# Minibinder edits against bacterial protein-glutamate methylesterase: what each replacement does at the interface

Target, protein-glutamate methylesterase: MDRQIRDIVVVAASAGGVQALQRLVSQLPADLAATLFVVVHIGTNRPSLLPHLLSRAGPIPAYHPVHGQPIERGRIYVAPPDLHMRLQPGAIHLDRGPKVRHTRPAADPLFESAAATYGARTVGVVLTGGDFDATAGARAIKAQGGLIIVQQPHEAEAPSMPLSALRDDHPDHILHIDDMPSLLVDLAEGM

Starting minibinder: SKGPGEYTAKELIDMLEKNGKEVVEDAKNAKNEEELDATAEDVIFVVAQMKMSGQEITEPKDQARLQKIYDKETKRMRDAVAEKRAQ

This is the structural model for those sequences.
């Protein structure tokens, strides 16, 4: 029986998803055998306190990576303001490539690069948000054998993003936030 | 790097006032509905992260100072977006 380790977790939310993100990371175990990469859509170059907030909320330290950041297990990397975050083998690439759906950072550059680099190891998580679209990135992840988890739309404060992901795709899981931590642990361990 | 409780009320107030000024300017300069929608999403982000950061502040006088500025800047940002949409 082939077990697939799924330890590259890419998370997307719009600005309305900060509380959902905090709730998710607060419930993750300190020894999670995965790395999280987070994009929260913000309009422009606003200062972000997300690394501080996420590090305080749960046991896994969160950072804004620098360009070329080596990827370490058991870390949360939050895309810095006004830079796209892309994954390369073992490292994070940051750039000021064109805005995607008027935002930078954006989910699709992160999700697509994760799919291209890590294939079936990739888990895409789509959380509550406004009119924010991660459909292309979610499709890329599924095409490479990864999994897509979408937050239950009735739980979302701004359900348009989770509803958009459901419209055109069949996510592997639709879950309440509180059900995601145990799944992410299982996926990181190949279960 | 800063740990929990390392941001002071003054630092949060300064960030909130700076964000408020910038959001008001962005709303005034929005060229179309898409740019204005992005600015409205920025308001949601600023409001959420400042509310959550403010929970780290324990001194009552500092809590009161921060709450006053938070209410003022939240209203200022929301009003700027609403005013632009009415044009």
């Amino acid at each position: 029986m082939d077990r697939q380790i799924r330890d590259i977790v890419v998370v997307a939310a719009s600005a309305g998803g900060v509380q959902a993100l905090q709730r998710l990371v607060s419930q993750l175990p300190a020894d999670l055998a995965a790395t999280l990469f987070v994009v929260v859509h913000i309009g422009t170059n606003r200062p972000s306190l997300l690394p501080h907030l996420l590090s305080r909320a749960g046991p896994i330290p969160a950072y804004h990576p620098v360009h070329g950041q080596p990827i370490e297990r058991g870390r949360i990397y939050v895309a810095p303001p006004d830079l796209h975050m892309r994954l390369q083998p073992g490292a994070i690439h940051l750039d000021r490539g064109p805005k995607v759906r008027h935002t930078r950072p954006a989910a699709d550059p992160l999700f697509e690069s994760a799919a291209a680099t890590y294939g079936a190891r990739t888990v895409g998580v789509v959380l509550t948000g406004g009119d924010f679209d991660a459909t292309a990135g979610a499709r890329a992840i599924k095409a490479q054998g990864g999994l897509i988890i979408v937050q239950q739309p009735h739980e979302a404060e701004a359900p348009s993003m989770p509803l958009s992901a459901l419209r055109d795709d069949h996510p592997d899981h639709i879950l309440h936030i509180d059900d995601m931590p145990s799944l992410l642990v299982d996926l990181a361990e190949g279960m | 790097s800063k740990g929990p409780g390392e941001y002071t009320a003054k630092e949060l107030i300064d960030m909130l006032e700076k964000n408020g000024k910038e959001v008001v300017e962005d709303a005034k300069n929005a060229k179309n509905e898409e740019e204005l929608d992005a600015t409205a999403e920025d308001v949601i982000f600023v409001v959420a992260q400042m509310k959550m950061s403010g929970q780290e502040i324990t001194e009552p006088k500092d809590q009161a100072r921060l709450q006053k500025i938070y209410d003022k800047e939240t209203k200022r940002m929301r009003d700027a977006v609403a005013e632009k949409r009415a044009q």

Enzymes of this family remove methyl groups from bacterial chemotaxis receptors. The structures and the outcomes below are all computed, and nothing here has been measured at the bench.

The site on the target combines a greasy patch (A15, V18, V40, I42, L49, L50, L53) with polar and charged residues around it, chiefly R46, H52, R56 and H102. The starting binder covers it with two helices and a loop near its N-terminus. F45 on helix 2 sits on the greasy patch. E22 and D26 on helix 1 and D42 on helix 2 all form salt bridges with target R46. Y7 in the loop packs on L49 and H52, while E56, near the end of helix 2, pairs with R56. Each variant below is compared with the current lead, meaning the best design so far.

## Y7F + A38S

This variant replaces Y7 in the loop and A38 on helix 2, and it is expected to make no real difference, so the starting design stays the lead. F7 packs on target L49 and H52 just as Y7 does, and residue 38 remains at the edge of G43. The tyrosine's hydroxyl is probably not doing much here, since the ring keeps the same contacts without it.

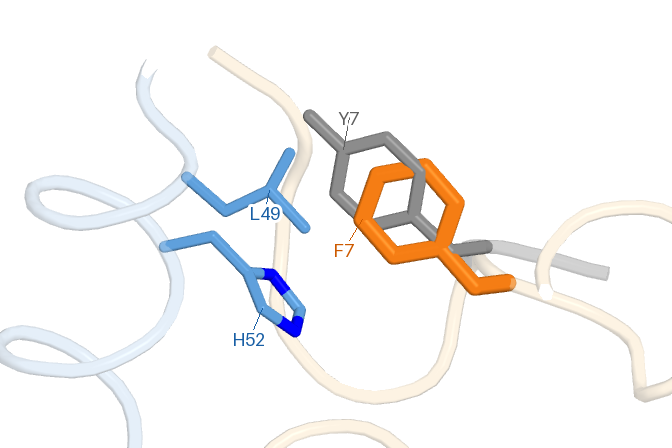
Close-up of Y7F with target residues L49 and H52; the old side chain is gray, the new one orange and the target blue. These views use one predicted model apiece and draw its polar contacts as dashes; some don't hold up in repeat predictions, and the text doesn't count them.

## E41M + D42V + E56K

Three replacements on helix 2 come together here, and the variant is expected to hurt badly; the lead is unchanged. In the lead, E41 packs on target A15, D42 bridges to R46 and bonds to the backbone of G43, and E56 bridges to R56. The model gives no trustworthy placement for the variant, so its new contacts can't be read. A likely factor is charge: two acids that face arginines are gone, and K56 would put a positive charge near R56. The three effects can't be separated.

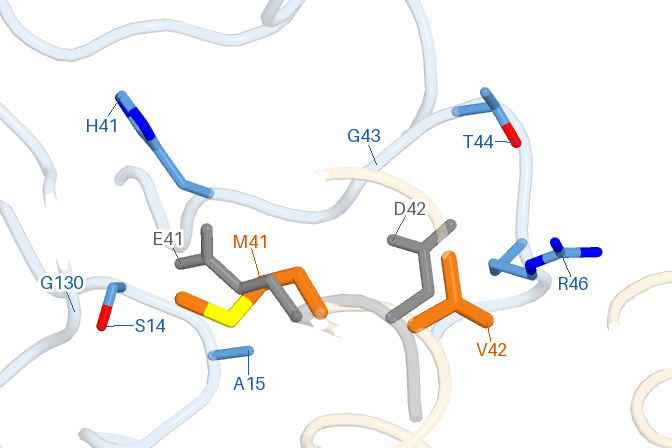
Close-up of E41M and D42V, with the variant laid onto the earlier design's pose, near target residues A15, G43, T44 and R46.

## E11D

This single replacement on helix 1 shortens an acidic side chain by one carbon. It is expected to help, and E11D becomes the current lead. The contacts don't explain why: neither E11 nor D11 has a steady contact with the target.

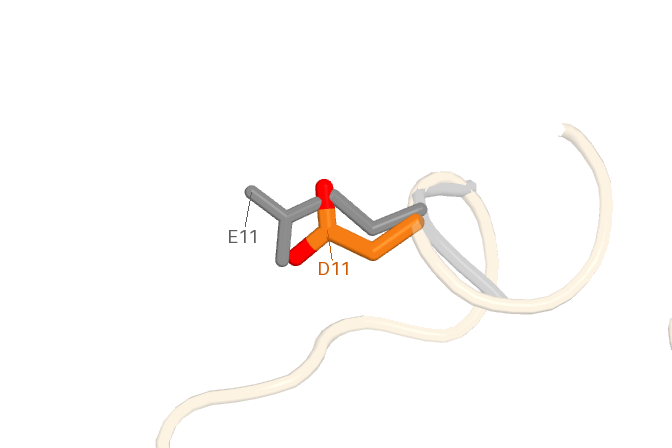
Close-up of E11D, where no target residue is close enough to be drawn.

## L12Q

One turn into helix 1, leucine gives way to glutamine. The variant is expected to hurt a great deal, and the E11D design remains the lead. L12 only grazes target L49, and Q12 has no steady contact at all. Losses also appear elsewhere: Y7 no longer packs on H52, F45 drops S48, and Q49 loses its hydrogen bond to the backbone of P47. Swapping a greasy side chain for a polar one beside L49 may be part of the reason.

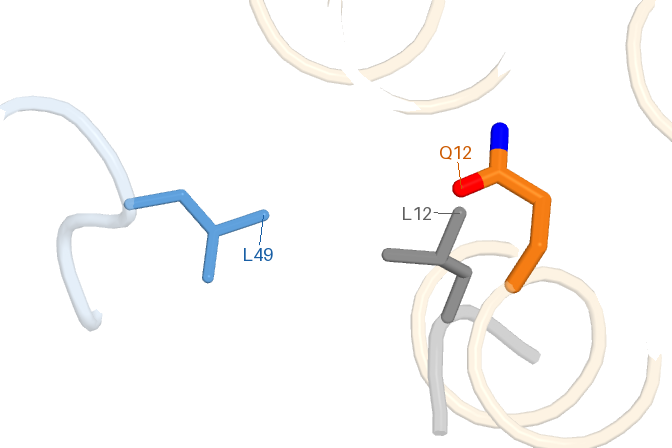
Close-up of L12Q with target residue L49.

## L12E

The same leucine now becomes glutamate, and again the replacement is expected to hurt severely, leaving the lead where it was. The binder's position isn't predicted with confidence, so only the old contact, a light touch on target L49, is known. A negative charge next to a greasy leucine is a plausible problem.

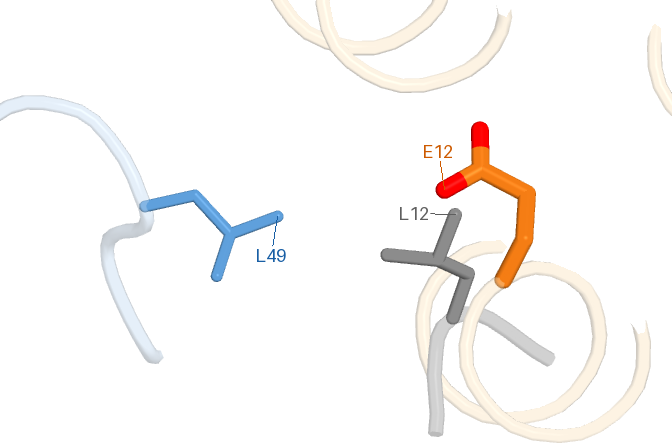
Close-up of L12E with target residue L49.

## E34D + Q49K

Both replacements are on helix 2, and together they are expected to do serious harm; the lead stands. In the lead, E34 packs on target H102, while Q49 packs on L49 and hydrogen-bonds to the backbone of P47 and L49. No reliable pose comes back for the variant. Aspartate is shorter than glutamate and may not reach H102 as well, and lysine brings a charge to a spot where a neutral side chain was working. Which of the two matters more is unknown.

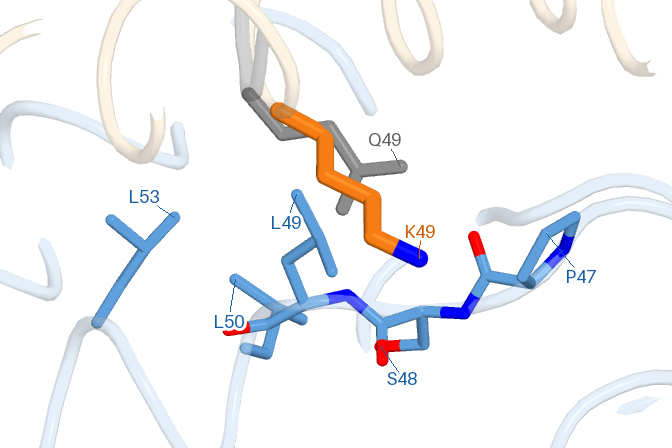
Close-up of Q49K, with the variant laid onto the earlier design's pose, near target residues P47, S48, L49, L50 and L53.

## F45W

Here the phenylalanine on the greasy patch becomes tryptophan. The replacement is expected to hurt, though less drastically than the previous one, and the lead keeps F45. W45 touches the same target residues as F45 did: A15, V18, V40, I42, S48 and L50. The contact list therefore doesn't account for the drop; the larger side chain may simply fit less comfortably.

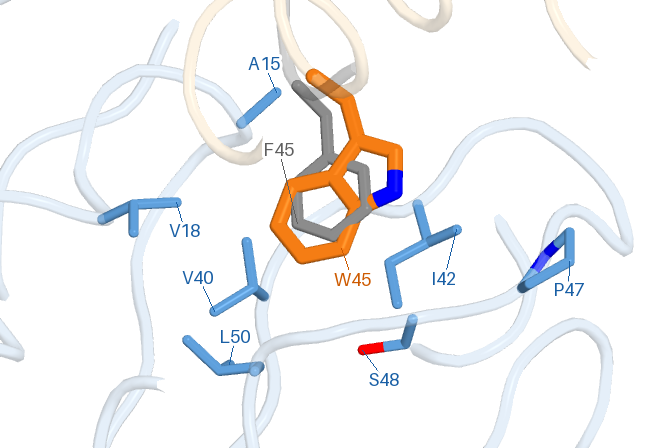
Close-up of F45W with target residues A15, V18, V40, I42, P47, S48 and L50.

## S1N + D26Y + F45H

This variant changes the first residue, a helix 1 acid and the central phenylalanine. It is expected to hurt heavily, so none of it is carried forward. In the lead, S1 merely grazes target P51, D26 bridges to R46, and F45 fills the greasy patch. The variant's pose is too uncertain to read. Losing the acid opposite R46 and placing a more polar ring among V18, V40, I42 and L50 both look unfavorable, but the variant can't apportion the damage.

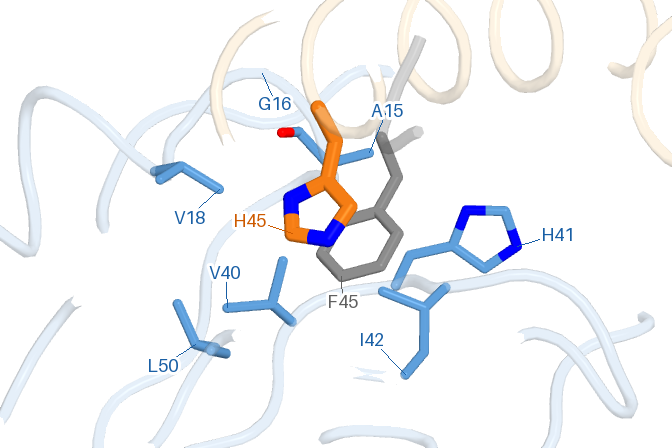
Close-up of F45H with target residues A15, G16, V18, V40, H41, I42 and L50.

## K2F + E41Q

A loop lysine becomes phenylalanine and a helix 2 glutamate becomes glutamine. The pair is expected to hurt, and the lead holds. On paper the contacts improve: F2 packs on target L49 where K2 only brushed H52, Q41 packs on A15, and Y7 gains a hydrogen bond to H52. Nothing in that list explains the poorer result, a reminder that added contacts don't guarantee a better prediction.

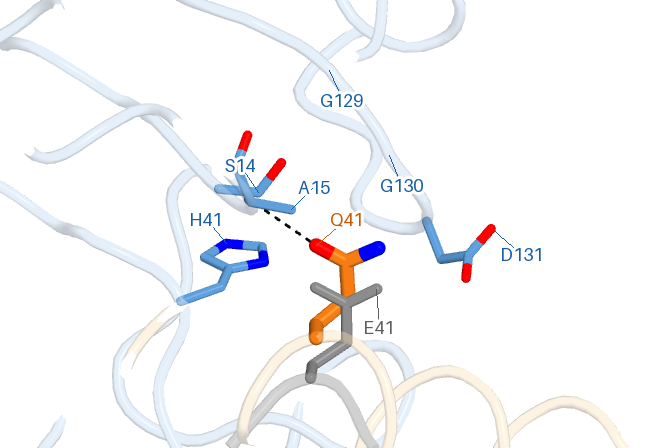
Close-up of E41Q with target residues S14, A15, H41, G129, G130 and D131.

## E22D + Q49E

One replacement shortens an acid on helix 1, and the other turns a helix 2 glutamine into an acid. Together they are expected to leave binding about where it was, so the lead isn't replaced. E22 has a salt bridge with target R46, whereas D22 only grazes that arginine. Meanwhile E49 hydrogen-bonds to S48 and to the backbone of L49 and L50, and also packs on L53. The loss and the gains may offset each other.

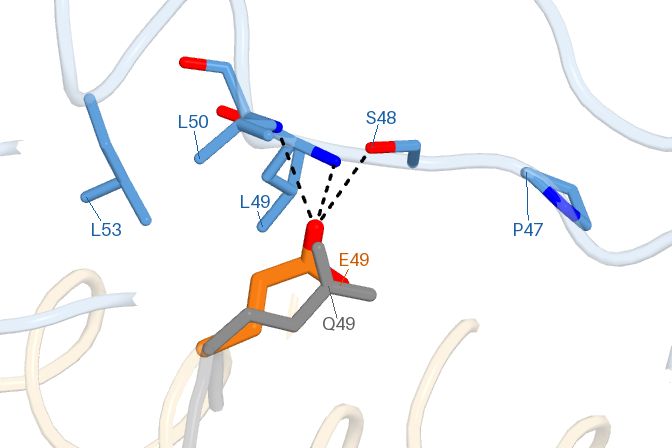
Close-up of Q49E with target residues P47, S48, L49, L50 and L53.

## P4Y + V23Q + E34H

The edits fall in the loop, on helix 1 and on helix 2, and the combination is expected to hurt strongly; the lead is kept. Y4 gains packing on target P51, H52, Y63 and H64, and H34 still packs on H102. The cost shows at D42, which loses its salt bridge with R46. That lost charge pairing may outweigh the new aromatic contacts, though no single replacement can be blamed.

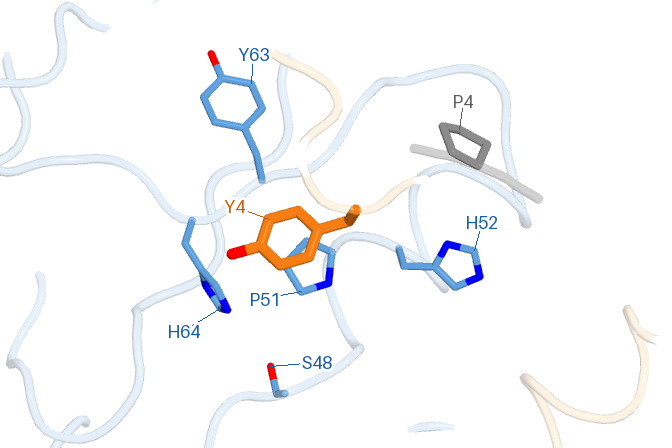
Close-up of P4Y, with the old binder laid onto the new pose, near target residues S48, P51, H52, Y63 and H64.

## D26N

This helix 1 replacement removes a negative charge and changes little else in size. It is expected to hurt, and the lead retains D26. The aspartate's salt bridge with target R46 is reduced to a light touch. N19 picks up a hydrogen bond to R46, but that doesn't appear to compensate. Because this is a single edit, it points fairly directly to the value of the charge.

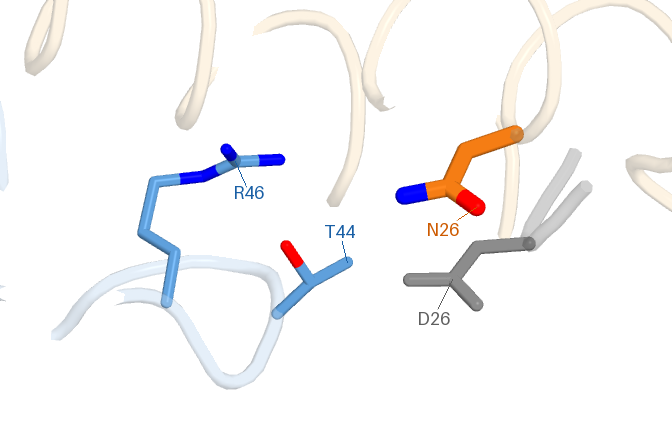
Close-up of D26N with target residues T44 and R46.

## L12Q + F45M

Glutamine returns at position 12, this time alongside methionine in place of F45. The pair is expected to help, and the current lead now carries E11D, L12Q and F45M. Q12 packs on target L49 and H52 and hydrogen-bonds to H52. M45 keeps A15, V18, V40, I42 and L50 but gives up S48. L16 also gains packing on L49, and N19 on R46. L12Q by itself was predicted to be harmful, so its effect seems to depend on its surroundings; the polar side chain may be useful only when it reaches H52.

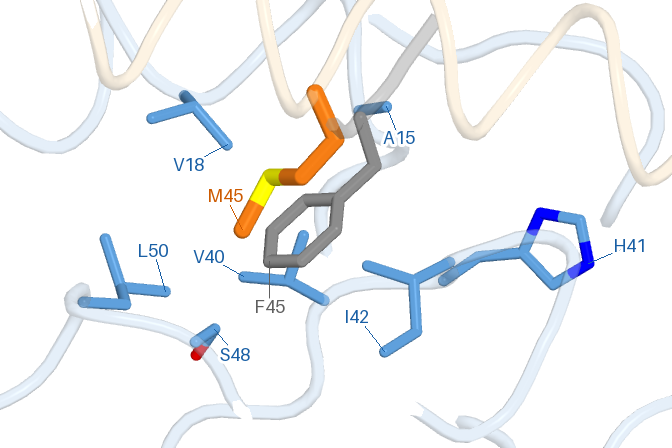
Close-up of F45M with target residues A15, V18, V40, H41, I42, S48 and L50.

## Y7A

Now the loop tyrosine is cut back to alanine. This is expected to hurt very much, and Y7 stays in the lead. The packing on target L49 and H52 disappears, and P4 loses its contact with Y63. Since phenylalanine was tolerated here alongside A38S, the ring's bulk is the likely contribution.

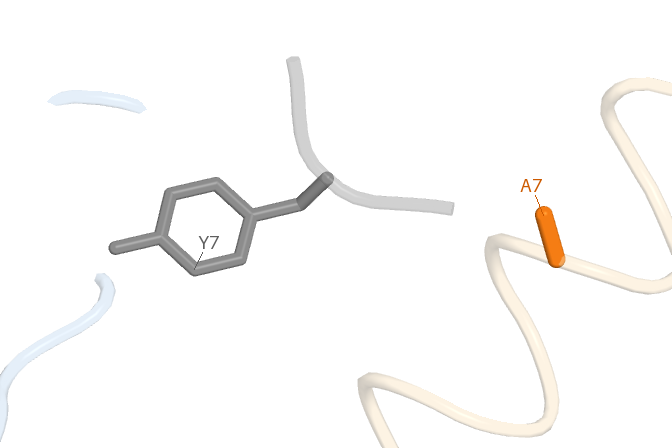
Close-up of Y7A, with the old binder laid onto the new pose; no target residue is close enough to be drawn.

## D42E

On helix 2, aspartate becomes the one-carbon-longer glutamate, and the replacement is expected to hurt greatly. The lead keeps D42, which bridges to target R46 and hydrogen-bonds to T44 and to the backbone of G43 and T44. The variant's pose isn't dependable. The charge is unchanged, so the added length may be what disturbs this close-fitting spot.

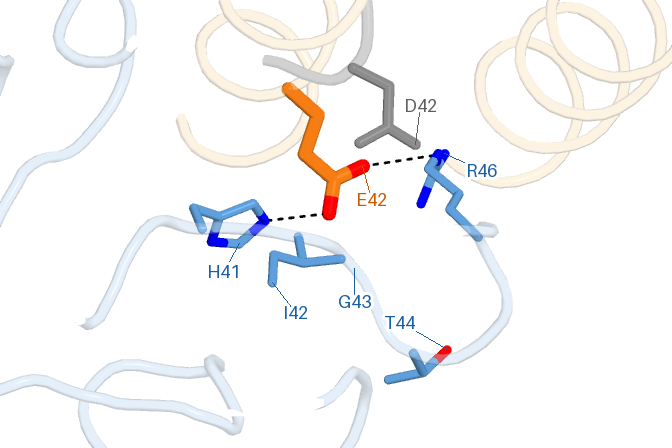
Close-up of D42E with target residues H41, I42, G43, T44 and R46.

## D42E + M45F + V46L

The same glutamate comes back with two neighbors on helix 2, one of which restores the original phenylalanine. This combination is expected to help, and it becomes the lead, with E11D and L12Q still in place. E42 keeps the salt bridge with target R46 and packs on T44, though the contacts with G43 are gone. F45 regains S48 and gives up A15, while residue 46 has no steady contact before or after. D42E alone looked harmful, so the benefit belongs to the combination, and the contacts don't show which partner makes the difference.

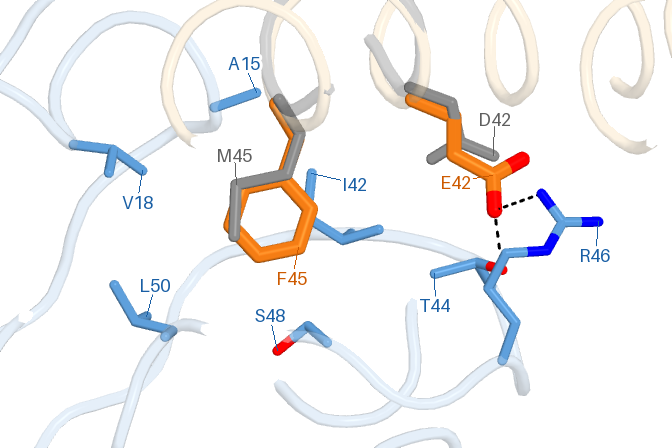
Close-up of M45F and D42E with target residues A15, V18, I42, T44, R46, S48 and L50.

## D37E + S53A + E59D

Three conservative replacements, two on helix 2 and one in the loop after it, are expected to change essentially nothing, so the lead stays as it is. Residues 37 and 59 have no steady contact with the target in either version. S53 grazes L49 and L53, and A53 grazes only L53. With so little contact at stake, a flat result is unsurprising.

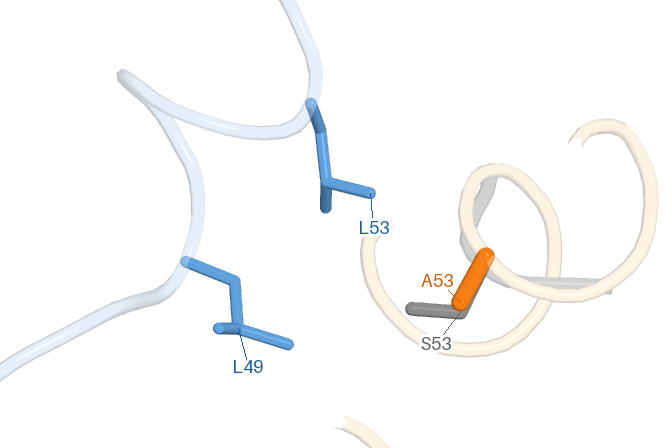
Close-up of S53A with target residues L49 and L53.

## The best design

The best design is the D42E + M45F + V46L variant. It differs from the start by E11D, L12Q, D42E and V46L, and it is predicted to be a far better binder than the starting design.

Final minibinder: SKGPGEYTAKDQIDMLEKNGKEVVEDAKNAKNEEELDATAEEVIFLVAQMKMSGQEITEPKDQARLQKIYDKETKRMRDAVAEKRAQ

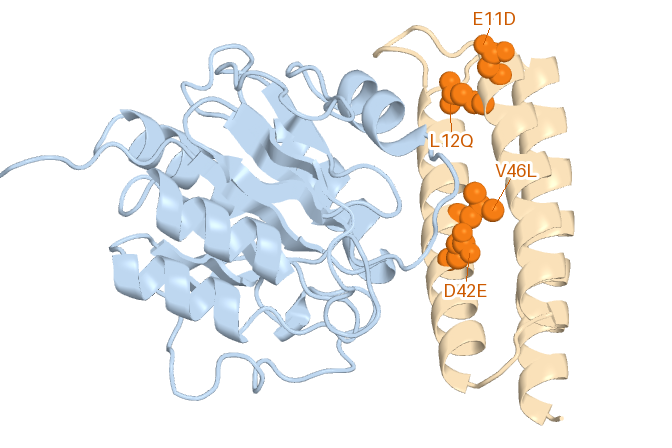
The whole final complex, with the target pale blue, the binder pale orange and the side chains that differ from the start shown as orange spheres.

## What this target wants from a binder

The predictions favor a greasy side chain of moderate size at position 45, facing target V18, V40, I42 and L50. Phenylalanine serves in the final design and methionine worked in an earlier lead. Tryptophan looks worse, and histidine appeared only in a poor combination.

Around target R46, they favor negative charge from positions 22, 26 and 42. Position 26 has the clearest evidence, because D26N alone is predicted to hurt. At 42, the better length depends on the neighbors: glutamate fails alone but succeeds with M45F and V46L. At 22, the shorter acid was tolerated, though only alongside Q49E.

Position 7 calls for an aromatic ring against L49 and H52, and alanine there is best avoided. Position 12 is sensitive to context: glutamine can bond with H52, but it looked poor in its first setting, and glutamate looked poor too.

At 49, a side chain that can hydrogen-bond to the S48–L50 stretch seems suitable. Glutamine or glutamate fits that description, while lysine came out badly in a pair. Keeping glutamate at 34, near H102, and at 56, opposite R56, is also sensible, though the changes there were never tested alone.

Finally, extra contacts are no guarantee. K2F + E41Q and P4Y + V23Q + E34H both gained some and still fared worse, whereas E11D helped without touching the target.